User: A leucine at the very end of the target chain forms part of this site. The target is the response regulator DivK from Sphingomonadaceae, and the binder is a nanobody.

Target: MLVVEDNELNLKLFCDLLRAHGHEVLPLRDGRDVVAQALEFRPDLVITDIHLPHVSGLDLIISLKRDPRLALVPIMAVTAYAGKGDEDRIRGAGAQAYVSKPISVLRFIEQVNALL

Starting nanobody: EVQLVESGGGLVEAGGSLRLSCVASGLTSRIRTMAWFRQVPGQEREFVSHITVSDGGTYYADSVKGRFTISRDNAKNAMYLQMNELKPDDTAVYYCAARVPRIRPNGVPGGEIFWGQGTQVTVSS

Predicted structure:
Amino acid sequence: MLVVEDNELNLKLFCDLLRAHGHEVLPLRDGRDVVAQALEFRPDLVITDIHLPHVSGLDLIISLKRDPRLALVPIMAVTAYAGKGDEDRIRGAGAQAYVSKPISVLRFIEQVNALL
Amino acid sequence: EVQLVESGGGLVEAGGSLRLSCVASGLTSRIRTMAWFRQVPGQEREFVSHITVSDGGTYYADSVKGRFTISRDNAKNAMYLQMNELKPDDTAVYYCAARVPRIRPNGVPGGEIFWGQGTQVTVSS
């Protein structure tokens, strides 16, 4: 699992939940070098916040999908807003699912299991 | 335990159209995503398009957007790629792929990709 989240509490929550389910996790606090890190780590799933400092989460999703070795790795977006227009943009960039803030632990785990 | 068989490749003049098919067999109810890749000999495989089984969501590489359309027929366990406005640069072996869940050695679920044999598409100028 590759997790990109700038909020330390959310990052810890995601990592703890995923590790409790036996997943190996690579946590990143910013989106710079995500493609290079993903190529080395070879995640089964990428979880990324849409709103990151310095990097658009949508552009990050697009960059991951451009690499043929990463293109079929499912991506789950984390967003503060989940209106229809936002969902369409997130899916248009290549994400397979999203979770809205505030984070529901049950919904987070359900989405992870559905994507794997 | 998923087998994929491509068909529909061939020779076509630039500007022409082809429709590729991929029929899945085996444990097809577990397929999460189906995709098309292509490869020119001596180059790495290039992603073309994918379709998500659960909601029918599609995604396309920039090089084929607006010209190619991916679709799926759930009843036939088949995926299609409609290729219009073909260019010589589209010449490649086209591969079908499917992503399914698998249980990793530590008992934790992950993903696995199955590949077809490929079908040749040749676009003449």

How do they meet?

Advisor: Every structure and outcome here comes from computation, not from measurement. Numbering runs sequentially along each chain, without an antibody scheme.

The nanobody's R32, R99 and P101 gather around the target's tail, A114 to L116. Its A35, F37 and I113 surround target L72, Y59 lies against target K65, A93 and G94, and R104 pairs with target D44.

User: What does R32K+G110R do?

Advisor: It is predicted to leave stability about unchanged, so the starting design stays. In CDR1, lysine keeps the hydrogen bond to the backbone of target A114 but loses the one to L116. In CDR3, R110 gains a salt bridge to target D44 as R104 loses its own, and P101 comes off target L116. The new bridge may roughly offset the losses.

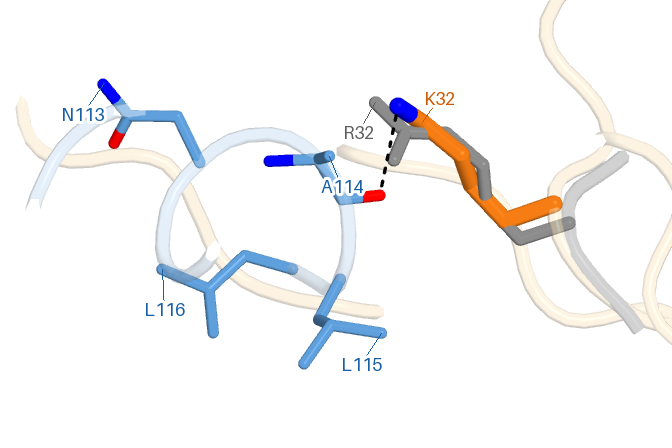
R32K beside target N113 to L116, with the old side chain in gray, the new one in orange and target residues in blue. Only one of the repeated predictions is pictured each time, with dashes for its possible hydrogen bonds; the discussion ignores those that don't recur across predictions.

User: And R99L?

Advisor: This swap is predicted to destabilize the complex severely. R99, in CDR3, hydrogen-bonds to the backbone of target D44 and L115 and rests on P74. A leucine side chain cannot make those bonds, which may be the cause, but the variant has no reliable pose to inspect.

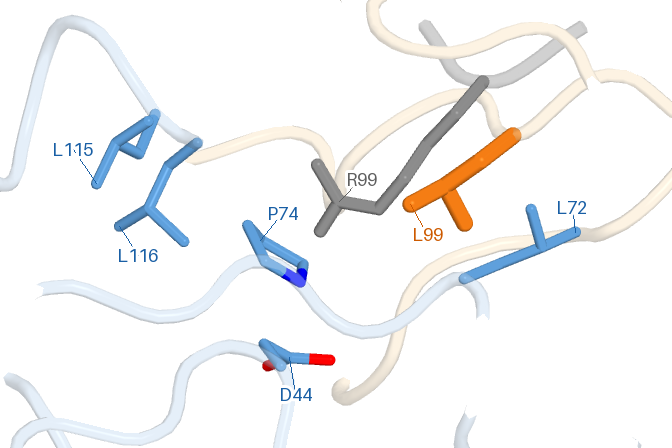
R99L with target D44, L72, P74, L115 and L116.

User: What about P101R+P109L?

Advisor: The pair is predicted to stabilize the complex and becomes the best design so far. In CDR3, R101 keeps proline's packing against target L116 and adds hydrogen bonds to the backbone of N113 and L116. L109 settles against the same two residues, where proline only grazed the target. Elsewhere, binder R99 and G111 gain bonds to target D44, while R32, D62 and R99 each lose a polar contact. Arginine plausibly suits the exposed carbonyls at a helix end, but neither swap is tested alone.

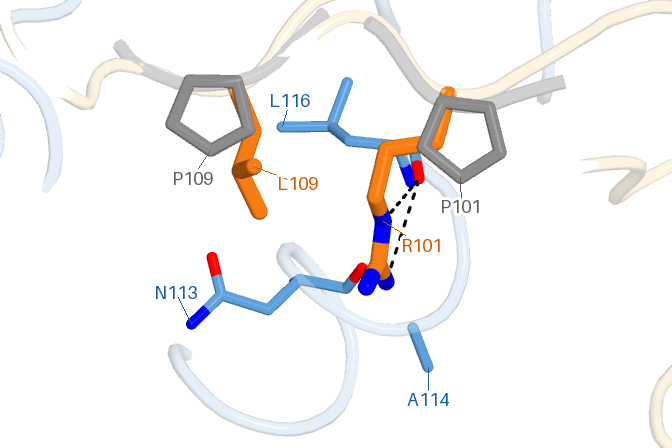
P101R+P109L near target N113, A114 and L116.

User: How does T58E+Y59Q fare on that background?

Advisor: It is predicted to destabilize the complex and is dropped. Position 58 in CDR2 makes no lasting contact either way. Y59 covers target K65 and G92 to G94 and bonds to the A93 backbone, whereas glutamine covers only G94 and bonds to the R91 backbone. Binder H50 also loses contact with target K65 and Q96. A broad ring may fit this glycine-rich surface better.

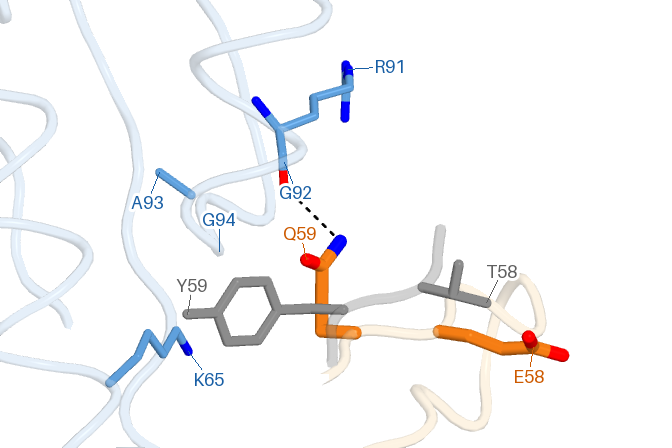
T58E+Y59Q with target K65 and R91 to G94.

User: What happens with G111T?

Advisor: The prediction is a more stable complex, and T111 is carried forward. Glycine reaches target D44 through its backbone alone. Threonine keeps that bond, adds a side-chain hydrogen bond to D44 and leans on target L116. Its hydroxyl and methyl seem well matched to neighboring acidic and hydrophobic groups. Binder H50 and R99 also gain contacts with target L72, although D55 loses its salt bridge to target R91.

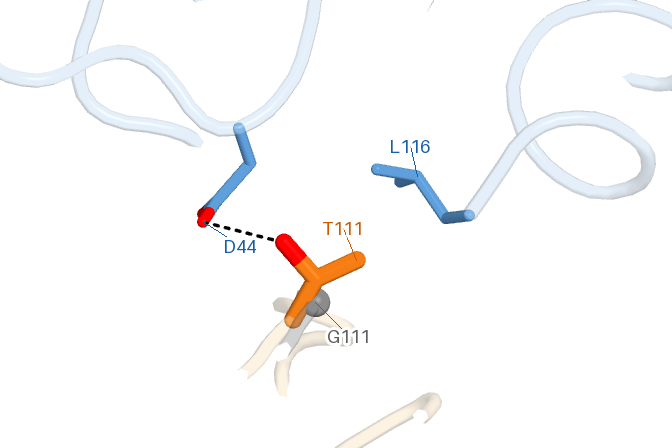
G111T beside target D44 and L116.

User: And Y59M+G110S?

Advisor: Together they are predicted to destabilize the complex, so neither stays. Methionine touches target K65 and G94 as tyrosine does, and serine, like glycine, hardly reaches target D44. Those contacts do not explain the result. The cost may lie elsewhere, since binder H50 loses its hydrogen bond to K65 and R104 its salt bridge to D44.

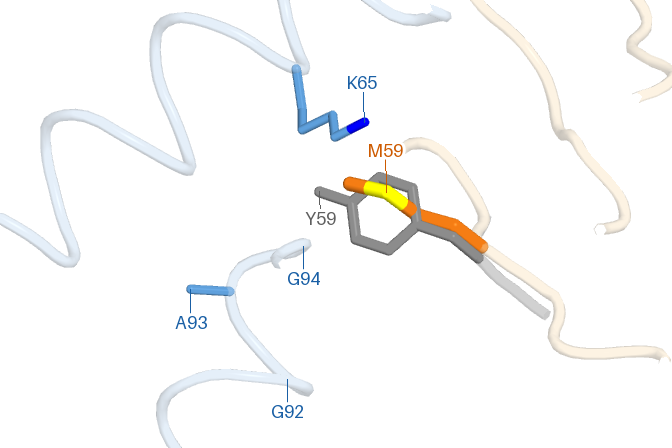
Y59M with target K65 and G92 to G94.

User: What comes of A97F+G110H?

Advisor: Strong destabilization is predicted, and the variant is discarded. Beforehand, A97 just brushes target L72, and G110 target D44. Both CDR3 swaps put rings in place of tiny residues, so crowding is possible, but without a dependable pose the cause remains open.

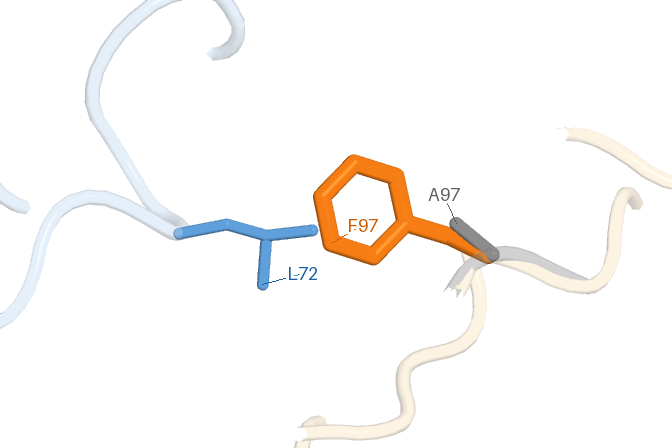
A97F near target L72, with the variant laid onto the earlier design's pose.

User: How about L109P+G110T?

Advisor: This variant is predicted to stabilize the complex and is now the best design so far. Leucine at 109 touches only target L116 at this stage, while the restored proline sits against both H23 and L116. T110 turns a marginal contact with target D44 into a hydrogen bond. Either could contribute, though a hydroxyl at 110 is no guarantee, since serine made no such bond.

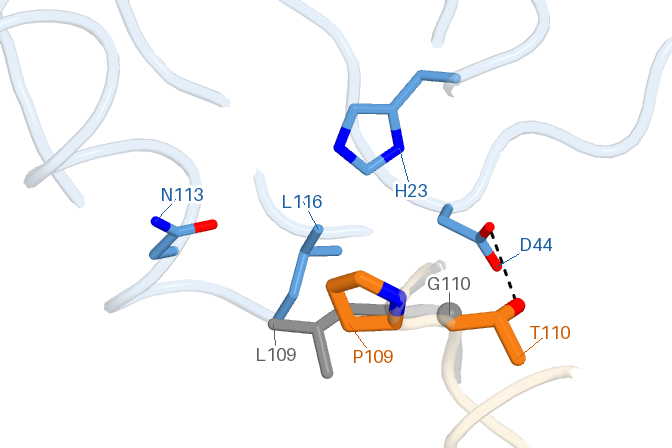
L109P+G110T among target H23, D44, N113 and L116.

User: What does R32N do?

Advisor: It is predicted to destabilize the complex, so R32 stays. Arginine lies against target L116 and bonds to its backbone, while asparagine scarcely reaches L115 and L116. Binder R101 also loses both backbone bonds, and T111 trades its L116 packing for a bond to target D44. A long side chain here seems to help hold the tail, consistent with lysine being tolerated earlier.

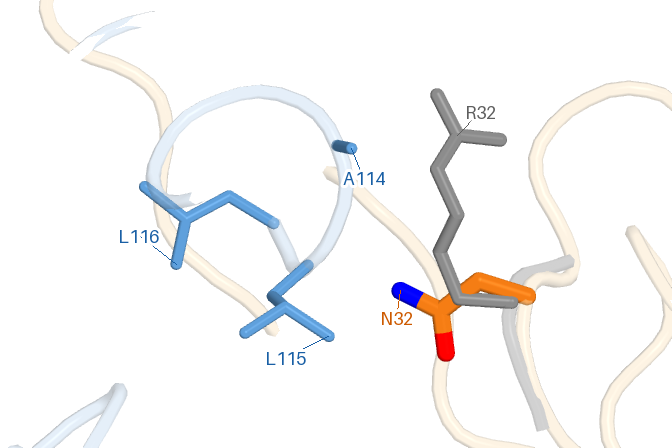
R32N beside target A114, L115 and L116.

User: And A35L?

Advisor: Predicted stability is essentially the same, and alanine is retained. Both side chains rest on target L72. With leucine, binder T33, F37 and F47 gain contacts with target Q96, A71 and K65, respectively, but F37 leaves target P68, and H50 and R99 leave L72. The extra bulk appears to redistribute contacts without net benefit.

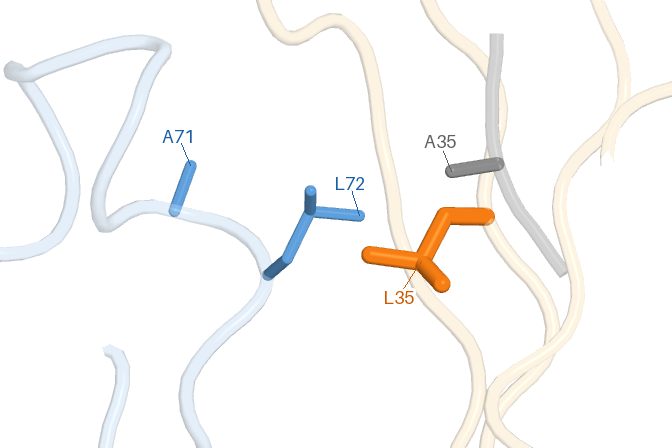
A35L with target A71 and L72.

User: What is the outcome for V108Y+T111I?

Advisor: The complex is predicted to be greatly destabilized, and both swaps are dropped. V108 sits on target G22 and H23, whereas tyrosine shifts to H21 and G22. Isoleucine at 111 lies against target D44 instead of L116, and binder H50 leaves target L72. A hydrophobic group against a carboxylate could be costly, as could losing H23, but the effects cannot be separated.

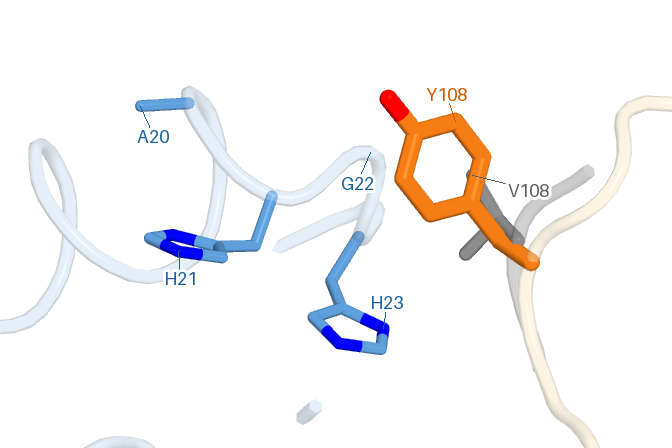
V108Y alongside target A20 to H23.

User: What about T111A+E112S?

Advisor: These swaps are predicted to destabilize the complex and are not kept. Alanine gives up threonine's packing against target L116 and only skims D44, although binder R99 gains contacts with target D44 and L72. Position 112 has no persistent contact in either form. The lost packing is a reasonable explanation, but removing glutamate's charge might also matter.

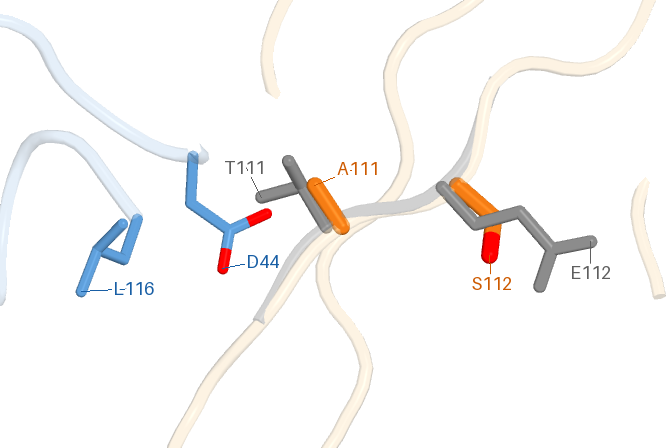
T111A+E112S with target D44 and L116.

User: And R101M+R104G?

Advisor: A less stable complex is predicted, so both arginines remain. Methionine still lies on target L116, but its side chain cannot donate hydrogen bonds to the N113 and L116 backbone. Glycine at 104 removes the salt bridge to target D44. Binder T111 regains a bond to D44, apparently too little to compensate.

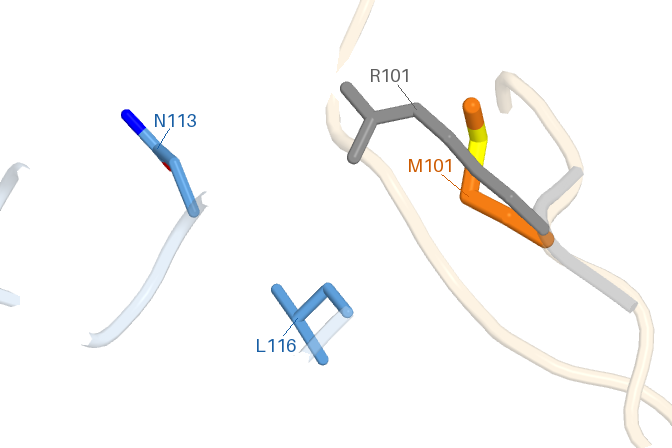
R101M beside target N113 and L116.

User: How does V108N+P109H do?

Advisor: It is predicted to destabilize the complex and is set aside. Valine and proline together cover target G22, H23 and L116. Asparagine merely grazes G22, and histidine hardly meets target D44. This stretch of CDR3 seems to fit more closely with nonpolar side chains.

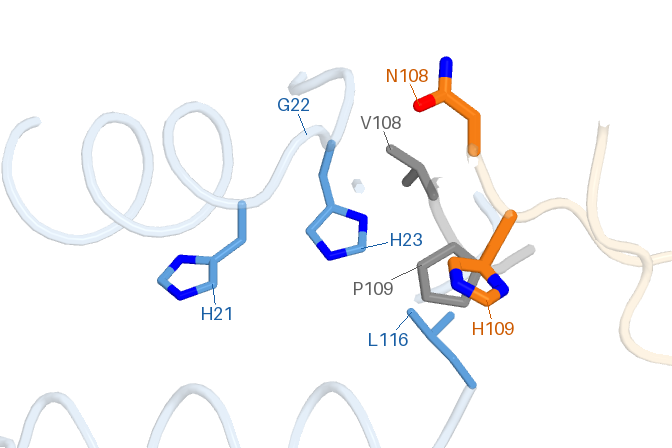
V108N+P109H with target H21, G22, H23 and L116.

User: What follows from H50N+I113P?

Advisor: The pair is predicted to destabilize the complex sharply and is not adopted. H50, in CDR2, hydrogen-bonds to target K65 and Q96, and both it and binder I113 press on target L72. The replacements make only glancing contacts. Binder A35 also comes off L72, while R99 gains packing there but, like R101, loses a backbone bond to the tail. Asparagine may be too short, and proline may distort the base of CDR3.

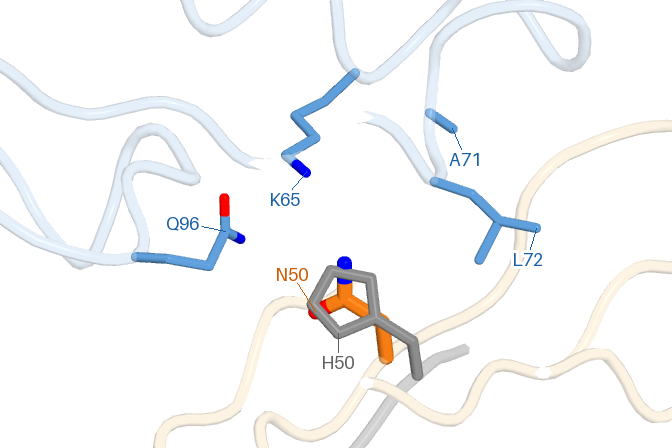
H50N among target K65, A71, L72 and Q96.

User: And R99Y+P109T?

Advisor: A large destabilization is predicted, leaving the best design so far unchanged. R99 bonds to the backbone of target L72 and L115 and rests on P74, while P109 contacts target H23 and L116. The variant cannot be placed with confidence. Losing arginine is the likelier cause, given R99L, although P109T may contribute.

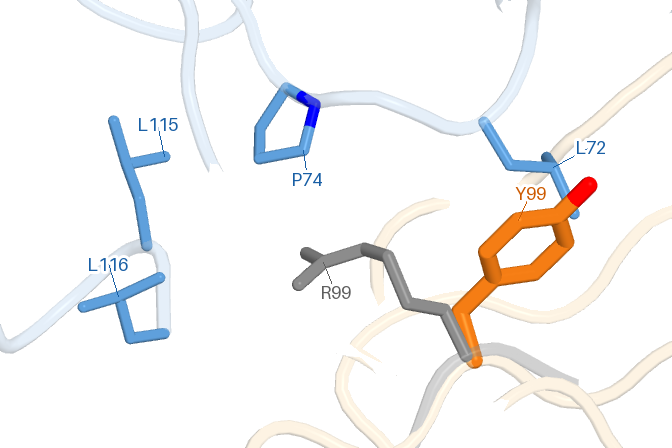
R99Y with target L72, P74, L115 and L116, with the variant laid onto the earlier design's pose.

User: Which design comes out best overall?

Advisor: The one carrying P101R+G110T+G111T, with position 109 back to proline. It is predicted to form a far more stable complex than the starting design, with moderate confidence in the modelled interface.

Final nanobody: EVQLVESGGGLVEAGGSLRLSCVASGLTSRIRTMAWFRQVPGQEREFVSHITVSDGGTYYADSVKGRFTISRDNAKNAMYLQMNELKPDDTAVYYCAARVRRIRPNGVPTTEIFWGQGTQVTVSS

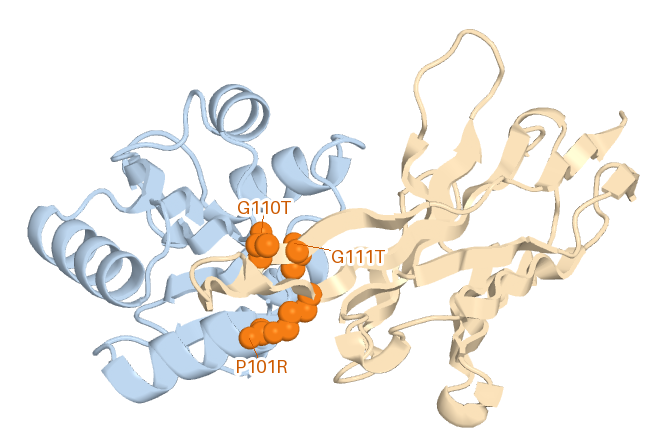
The whole final complex, with the target in pale blue, the binder in pale orange and side chains that differ from the start as orange spheres.

User: What does this target want from a binder?

Advisor: The predictions favor long hydrogen-bond donors around the backbone of the target's tail, supplied by binder R32, R99 and R101. At target D44, they favor a salt bridge from R104 and a hydrogen bond from T110. Compact side chains at binder 108, 109 and 111 cover target G22, H23 and L116, and T111 is the only gain shown by a single swap.

Target L72 is enclosed by binder A35, F37, H50 and I113, with no predicted benefit from leucine at 35. H50 also supplies polar bonds to target K65 and Q96, while aromatic Y59 covers the surface around G94.

The predictions argue most clearly against replacing R99 or shortening R32 to asparagine. With less certainty, because those swaps come in pairs, they also disfavor rings at binder 97, 108 and 110, polar residues at 108 and 109, isoleucine or alanine at 111, proline at 113, and giving up H50, Y59, R101 or R104.